User: How does this starting minibinder sit on its target, a DUF6362 domain-containing protein from Rhizorhabdus sp.?

Target: MITEAEEAMLWLRWLEKDDAQIVWLRANRTPWKKICWEVGLSRPAANRHWQYGIAVITWRLNGRAPSAKRSRRFVVENADRLSRKIVM

Starting design: MSKLERAIRATEEILATQPLTDTDRPLFRYILSLLRSLKAAEEGGDEEEARRIRRILSDPEVWKFILGLISPHLYEILARLQRIVQEAVA

Folding the sequences together gives this model.
Amino acid sequence: MITEAEEAMLWLRWLEKDDAQIVWLRANRTPWKKICWEVGLSRPAANRHWQYGIAVITWRLNGRAPSAKRSRRFVVENADRLSRKIVM
Amino acid sequence: MSKLERAIRATEEILATQPLTDTDRPLFRYILSLLRSLKAAEEGGDEEEARRIRRILSDPEVWKFILGLISPHLYEILARLQRIVQEAVA
């Protein structure tokens, strides 16, 4: 039986590689300390990649793609208004 | 030994013997989980589930994504595994 993390793998194809790696590691319950070592980032920087990756997935699951012209901050801040389908 | 059992064994061997990062290991576990689920679906006669899993394992975009995240020392290993898996699901 395929787990939720395994189904989420298909969604990771929407993400830039650095964002996807961190979302993947979190989906597999990797502790932040190990993530930071693996990707060579501080915890705040790694968390920003994670937040953005989740936001992009949220937009895509609601039938939208973030415009390349939108800042990463805008995409993250507006994902909550779209998030009801993910929370299901 | 069937092609599917061969694919399962190949994936298990990679997990048991290769140096894998915290990014690499779940990628091979994902492949293994799909292969084991396919075997269970075929044995249980769940053809809809079996077709769904074969579609995932035959999708070149899935393998391209895995390749994009995996450590470079595993590139040839992944290419060989992909061929074995694709033959098993053809």

Expert: The 90-residue binder lays helices 2 and 4 against a mostly helical surface that includes target M9 and W24. Binder T21, D22 and T23, where a loop enters helix 2, hydrogen-bond to target E38. All structures and binding effects here are computed estimates that only experiments could confirm.

User: The starting design is the incumbent, the best so far. What happens with S37->R and L69->F?

Expert: Binder S37 hydrogen-bonds to the backbone of target M1, and binder L69 rests against target Q21. The pair is predicted to be severely damaging and is dropped. No reliable bound arrangement emerges, so contacts cannot show whether either larger side chain is responsible.

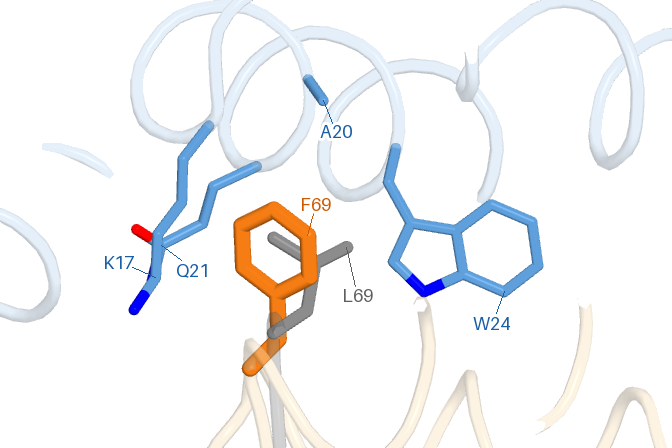
L69->F near target K17, A20, Q21 and W24, with the old side chain gray, the new one orange and target residues blue. Throughout, dashed lines are the polar contacts of just the one model drawn; the description keeps to bonds found in a majority of the models.

User: What about R52->F with V62->E?

Expert: Binder R52 only grazes target I2, as binder V62 does target L10. This step is predicted to be very damaging, leaving the binder's placement uncertain. A charge beside leucine may be costly, but the substitutions cannot be separated.

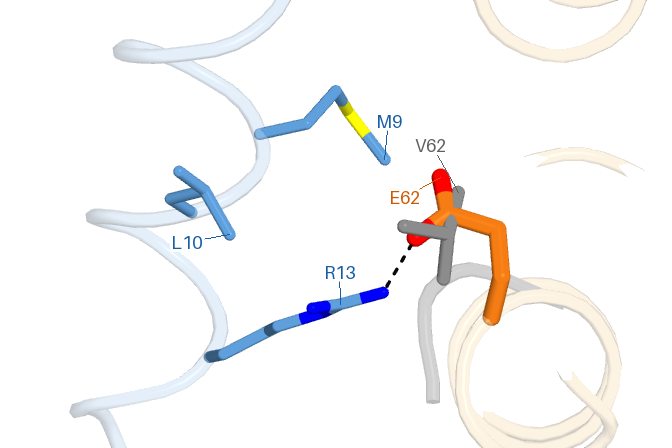
V62->E near target M9, L10 and R13.

User: And T23->I alone?

Expert: Binder T23 hydrogen-bonds to target Q21 and E38, with backbone bonds to target W24 and E38. The substitution is predicted to be highly damaging, and no convincing complex forms. Isoleucine keeps threonine's branched shape but lacks its hydroxyl, which probably anchors this polar patch.

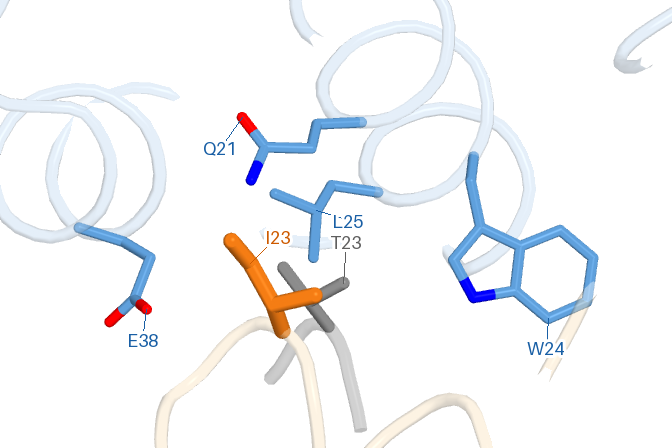
T23->I among target Q21, W24, L25 and E38.

User: How does S37->R fare with Q86->R?

Expert: Binder S37 bonds to the target M1 backbone, while binder Q86, in helix 5, has no lasting contact. The pair is predicted to be tolerated, with no real gain, so the incumbent stays. Binder R37 forms a salt bridge with target E6, perhaps an even trade for the hydrogen bond. That casts suspicion on L69->F in the first step.

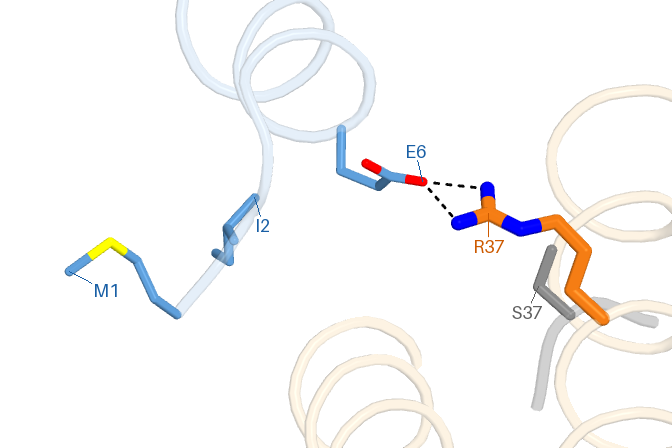
S37->R near target M1, I2 and E6.

User: What do L27->I and L69->T do?

Expert: Binder L27 lies against target M9 and W24, and binder L69 against target Q21. Together the substitutions are predicted to be strongly damaging, with no dependable placement. Both new residues branch close to the backbone, which might suit these helices and their packing less well than leucine.

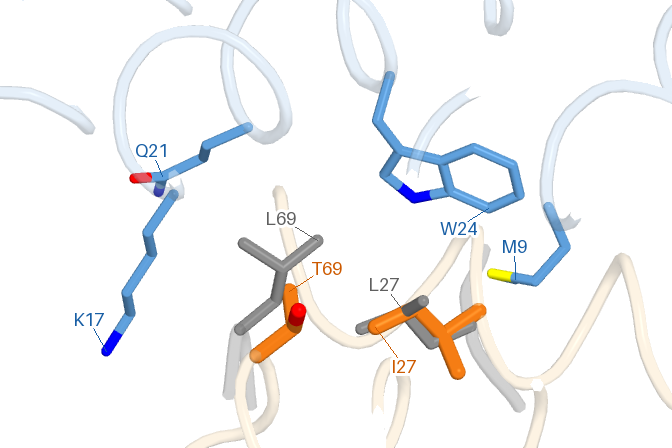
L27->I and L69->T with target M9, K17, Q21 and W24.

User: What about P26->V?

Expert: Binder P26, early in helix 2, nestles against target W24 and N28. Valine is predicted to be very damaging. There is no trustworthy complex to inspect, but proline's ring may both fit the tryptophan and restrain the start of the helix.

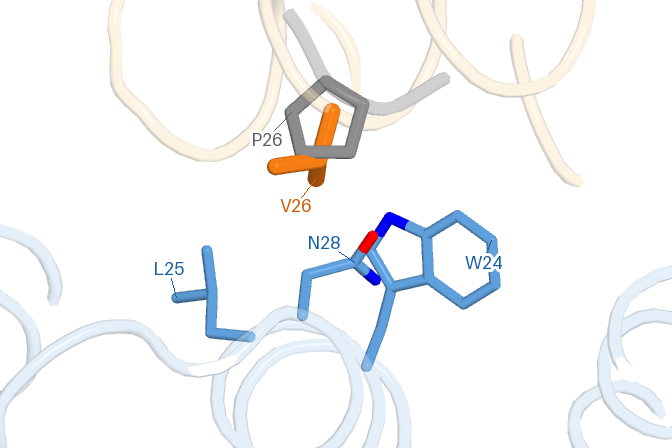
P26->V beside target W24, L25 and N28.

User: And T23->L?

Expert: Binder T23 still holds its hydrogen bonds to target Q21 and E38. Leucine is predicted to be severely damaging, leaving no settled binding mode. Differently shaped hydrophobic residues fare alike here, pointing to the missing hydroxyl.

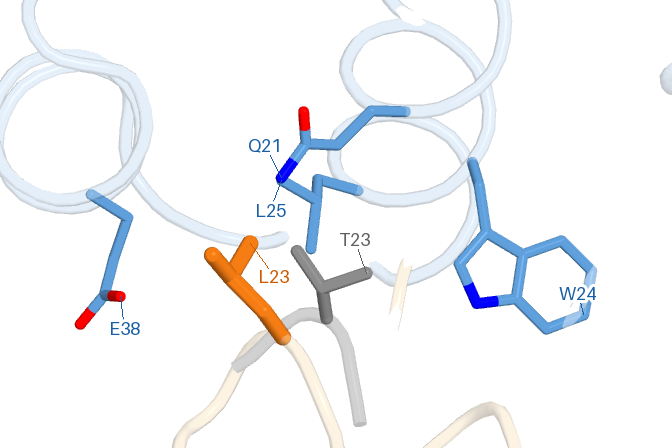
T23->L among target Q21, W24, L25 and E38.

User: What does F65->I do?

Expert: Binder F65, in helix 4, contacts target M9, L12, R13 and A20. The substitution is predicted to be strongly advantageous, and this design becomes the incumbent. Binder I65 keeps target M9, L12 and R13 and adds target L10, while binder L69 takes over the contact with target A20. The smaller aliphatic side chain probably lets the helix seat more snugly than the rigid ring does, while still covering the nonpolar surface.

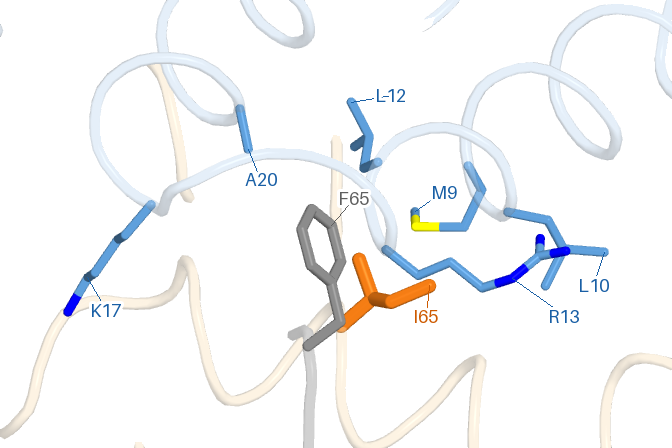
F65->I among target M9, L10, L12, R13 and A20.

User: With I65 carried forward, what about L27->P?

Expert: Binder L27 now leans on target W24. Proline is predicted to be highly damaging, and the binder finds no clear position. Lacking an amide hydrogen, a proline directly after binder P26 likely distorts helix 2, besides removing leucine's packing.

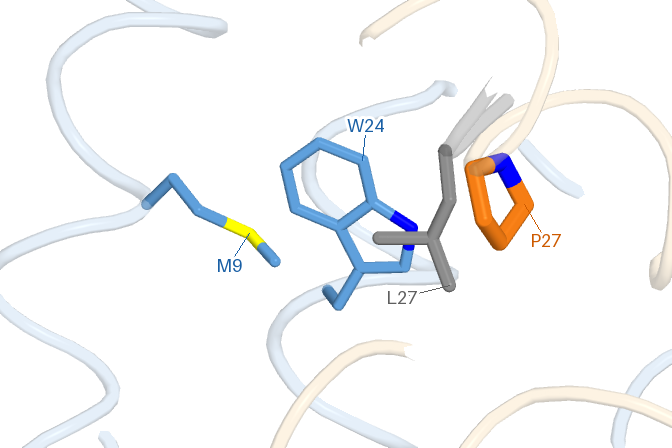
L27->P beside target M9 and W24.

User: How about L34->R with V62->I?

Expert: Binder L34 touches target I2, and binder V62 just brushes target L10. This step is predicted to be tolerated, about level with the incumbent, and is not kept. Binder R34 makes a salt bridge with target E6, and binder I62 meets target M9 and L10. These gains may merely offset the lost contact with target I2.

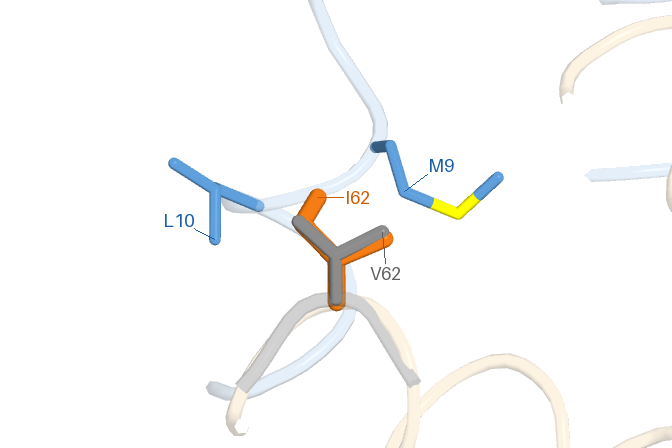
V62->I beside target M9 and L10.

User: And E49->M?

Expert: Binder E49, in helix 3, scarcely reaches target I2. Methionine is predicted to be tolerated, making little difference, so the incumbent stands. Binder M49 and I53 both settle against target I2, but binder I66 loses target M9. Packing seems to be redistributed rather than improved.

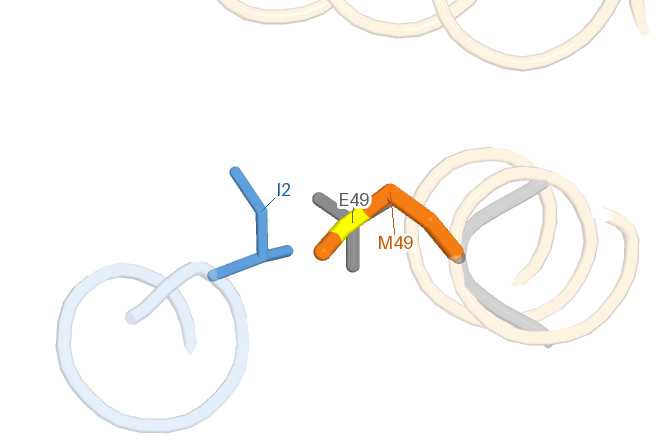
E49->M beside target I2.

User: What comes of T21->S with E61->A?

Expert: Binder T21 hydrogen-bonds to target E38, and binder E61 lies along target R13. The combination is predicted to be very damaging, with no credible bound structure. Serine keeps a hydroxyl but may loosen the loop, while alanine removes reach and negative charge beside an arginine. Either could matter.

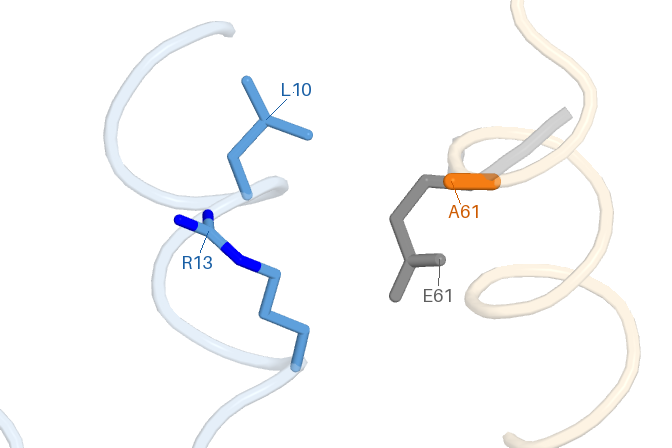
E61->A near target L10 and R13, with the variant overlaid on the incumbent's pose.

User: What about T23->I together with G68->Q?

Expert: Binder T23 bonds to target Q21 and E38, and binder G68 has a backbone hydrogen bond with target K17. The pair is predicted to be strongly damaging. Binder I23 touches target Q21, L25 and E38 without hydrogen bonds, and binder Q68 only skims target L15, E16 and K17. Binder Y30 gains a bond to the target E6 backbone, but binder D22, I66 and L69 lose contacts with target E38, M9 and W24, respectively. Lost polar anchoring plausibly unsettles the wider interface.

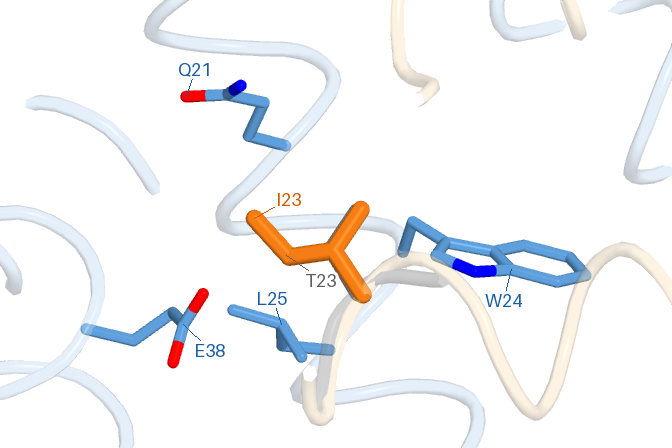
T23->I with target Q21, W24, L25 and E38.

User: And T23->V by itself?

Expert: Valine nearly matches the size of binder T23, the hydrogen-bonding partner of target Q21 and E38. It is predicted to be severely damaging. Binder V23 only rests against target Q21, L25 and E38. Binder D22 loses its links to target K34 and E38, and binder I56 leaves target E6. With a methyl simply replacing a hydroxyl, this is the clearest sign that the position needs hydrogen bonding.

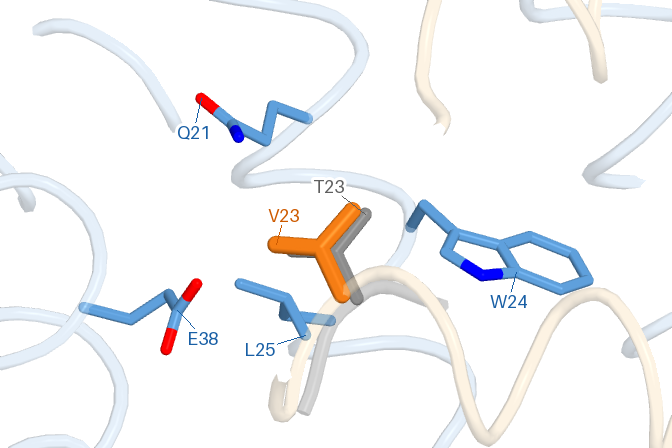
T23->V among target Q21, W24, L25 and E38.

User: How do D22->E and L34->R fare?

Expert: Binder D22 has a salt bridge to target K34 and a backbone bond to target E38, whose like charge lies close by. Binder L34 touches target I2. The pair is predicted to be advantageous, and both substitutions enter the incumbent. Binder E22 keeps the backbone bond and lies against target K34, without the salt bridge or the close like charge. Binder R34 packs and pairs its charge with target E6. Eased repulsion may complement that new bridge, since R34 brings no gain alongside V62->I, but neither substitution is tested alone.

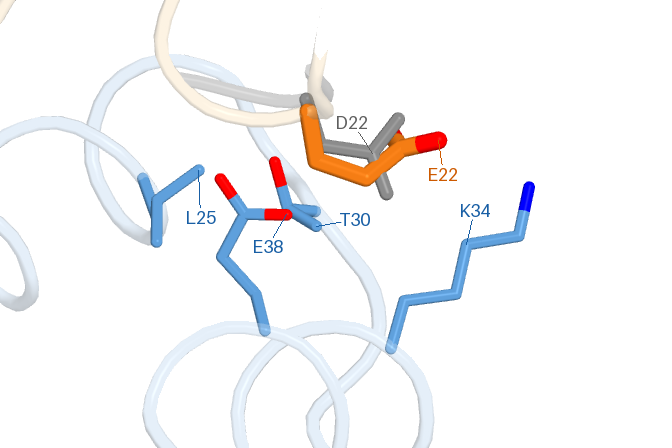
D22->E near target L25, T30, K34 and E38.

User: From that incumbent, what about V62->A with L69->F?

Expert: Binder V62 now sits against target L10, and binder L69 against target A20 and Q21. This step is predicted to be highly damaging. Binder A62 hardly reaches target L10, while binder F69 adds target L12 and K17. Binder E22 touches target E38 but loses its backbone bond there. Shrinking one side chain and enlarging another may tilt the binder, despite the ring's wider contacts.

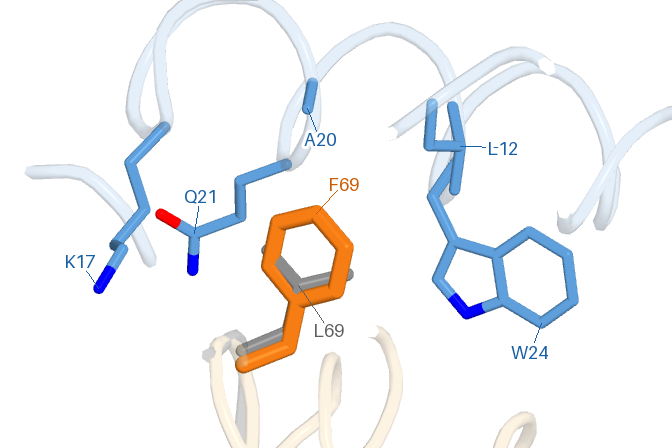
L69->F among target L12, K17, A20, Q21 and W24.

User: And E22->K with V62->Y?

Expert: Binder E22 contacts target K34 and has its backbone bond to target E38, while binder V62 meets target L10. The pair is predicted to be very damaging. Binder K22 stays against target K34 but loses the bond, binder Y62 covers target M9 and L10, and binder Y30 leaves target W24. Lysine beside lysine may repel, or the bulky tyrosine may displace the helices.

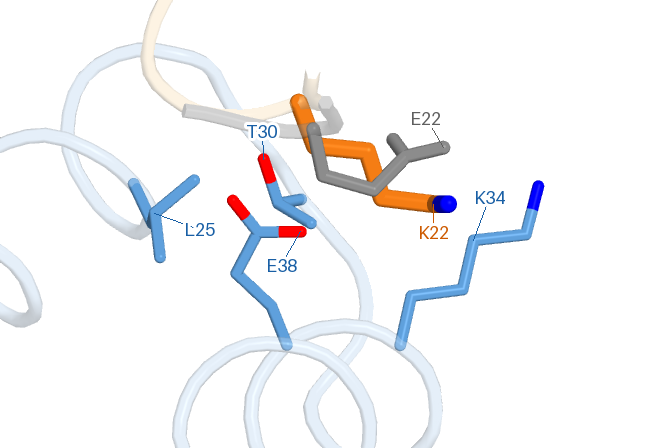
E22->K near target L25, T30, K34 and E38.

User: What do E22->F and E61->F do?

Expert: Binder E22 engages target K34 and E38, and binder E61 lies against target L10 and R13. Replacing both is predicted to be severely damaging, with no reliable complex. Each substitution puts a bulky ring in place of an acid near a positive target residue, so size or charge could be responsible.

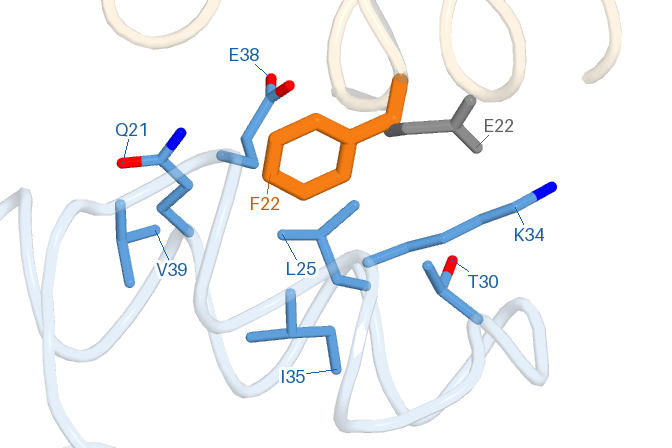
E22->F near target T30, K34 and E38, with the variant overlaid on the incumbent's pose.

User: How about R34->F with E61->L?

Expert: Binder R34 forms the salt bridge to target E6, and binder E61 contacts target L10 and R13. This step is predicted to be strongly damaging, leaving the binding mode unresolved. Earlier designs dock with leucine at binder position 34, so losing that bridge seems an incomplete explanation. The ring's bulk or the loss of binder E61 may contribute.

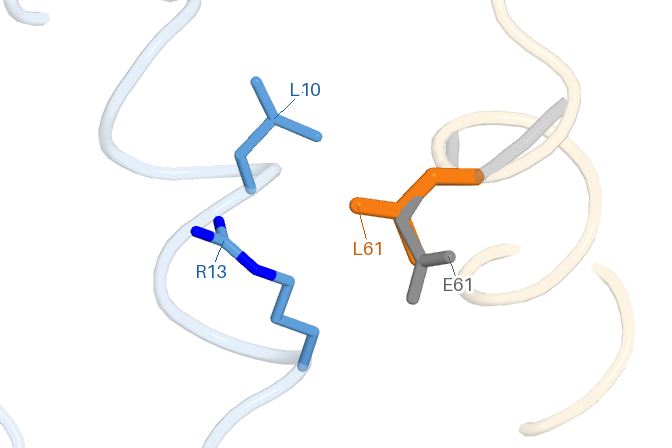
E61->L near target L10 and R13, with the variant overlaid on the incumbent's pose.

User: Which design is best overall?

Expert: The incumbent carrying D22->E, L34->R and F65->I is predicted to be far better than the start, with a confidently modelled interface.

Final design: MSKLERAIRATEEILATQPLTETDRPLFRYILSRLRSLKAAEEGGDEEEARRIRRILSDPEVWKIILGLISPHLYEILARLQRIVQEAVA

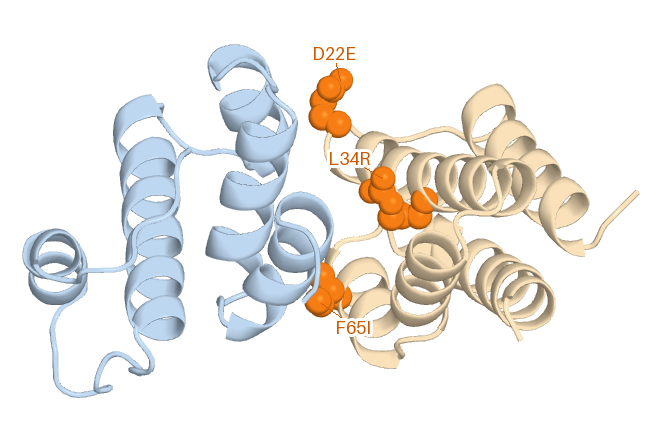
The whole final complex, with the target pale blue, the binder pale orange and side chains that differ from the start as orange spheres.

User: What does this target want from a binder?

Expert: The predictions favor a polar anchor beside closely fitted hydrophobic packing. Single substitutions give the firmest evidence: binder T23 for hydrogen bonds to target Q21 and E38, binder P26 and L27 against target W24, and isoleucine over phenylalanine at binder position 65, facing target M9, L10, L12 and R13.

Paired substitutions lend more tentative support to binder T21 and E22 near target E38 and K34, binder R34 opposite target E6, and binder E61 beside target R13. They also favor medium-sized aliphatic residues at binder positions 62 and 69.

The predictions argue against nonpolar residues at binder position 23, valine at 26 and proline at 27. Less certainly, they disfavor aromatic rings at binder positions 22, 34, 61, 62 and 69, and extra packing around target I2 brings no computed benefit.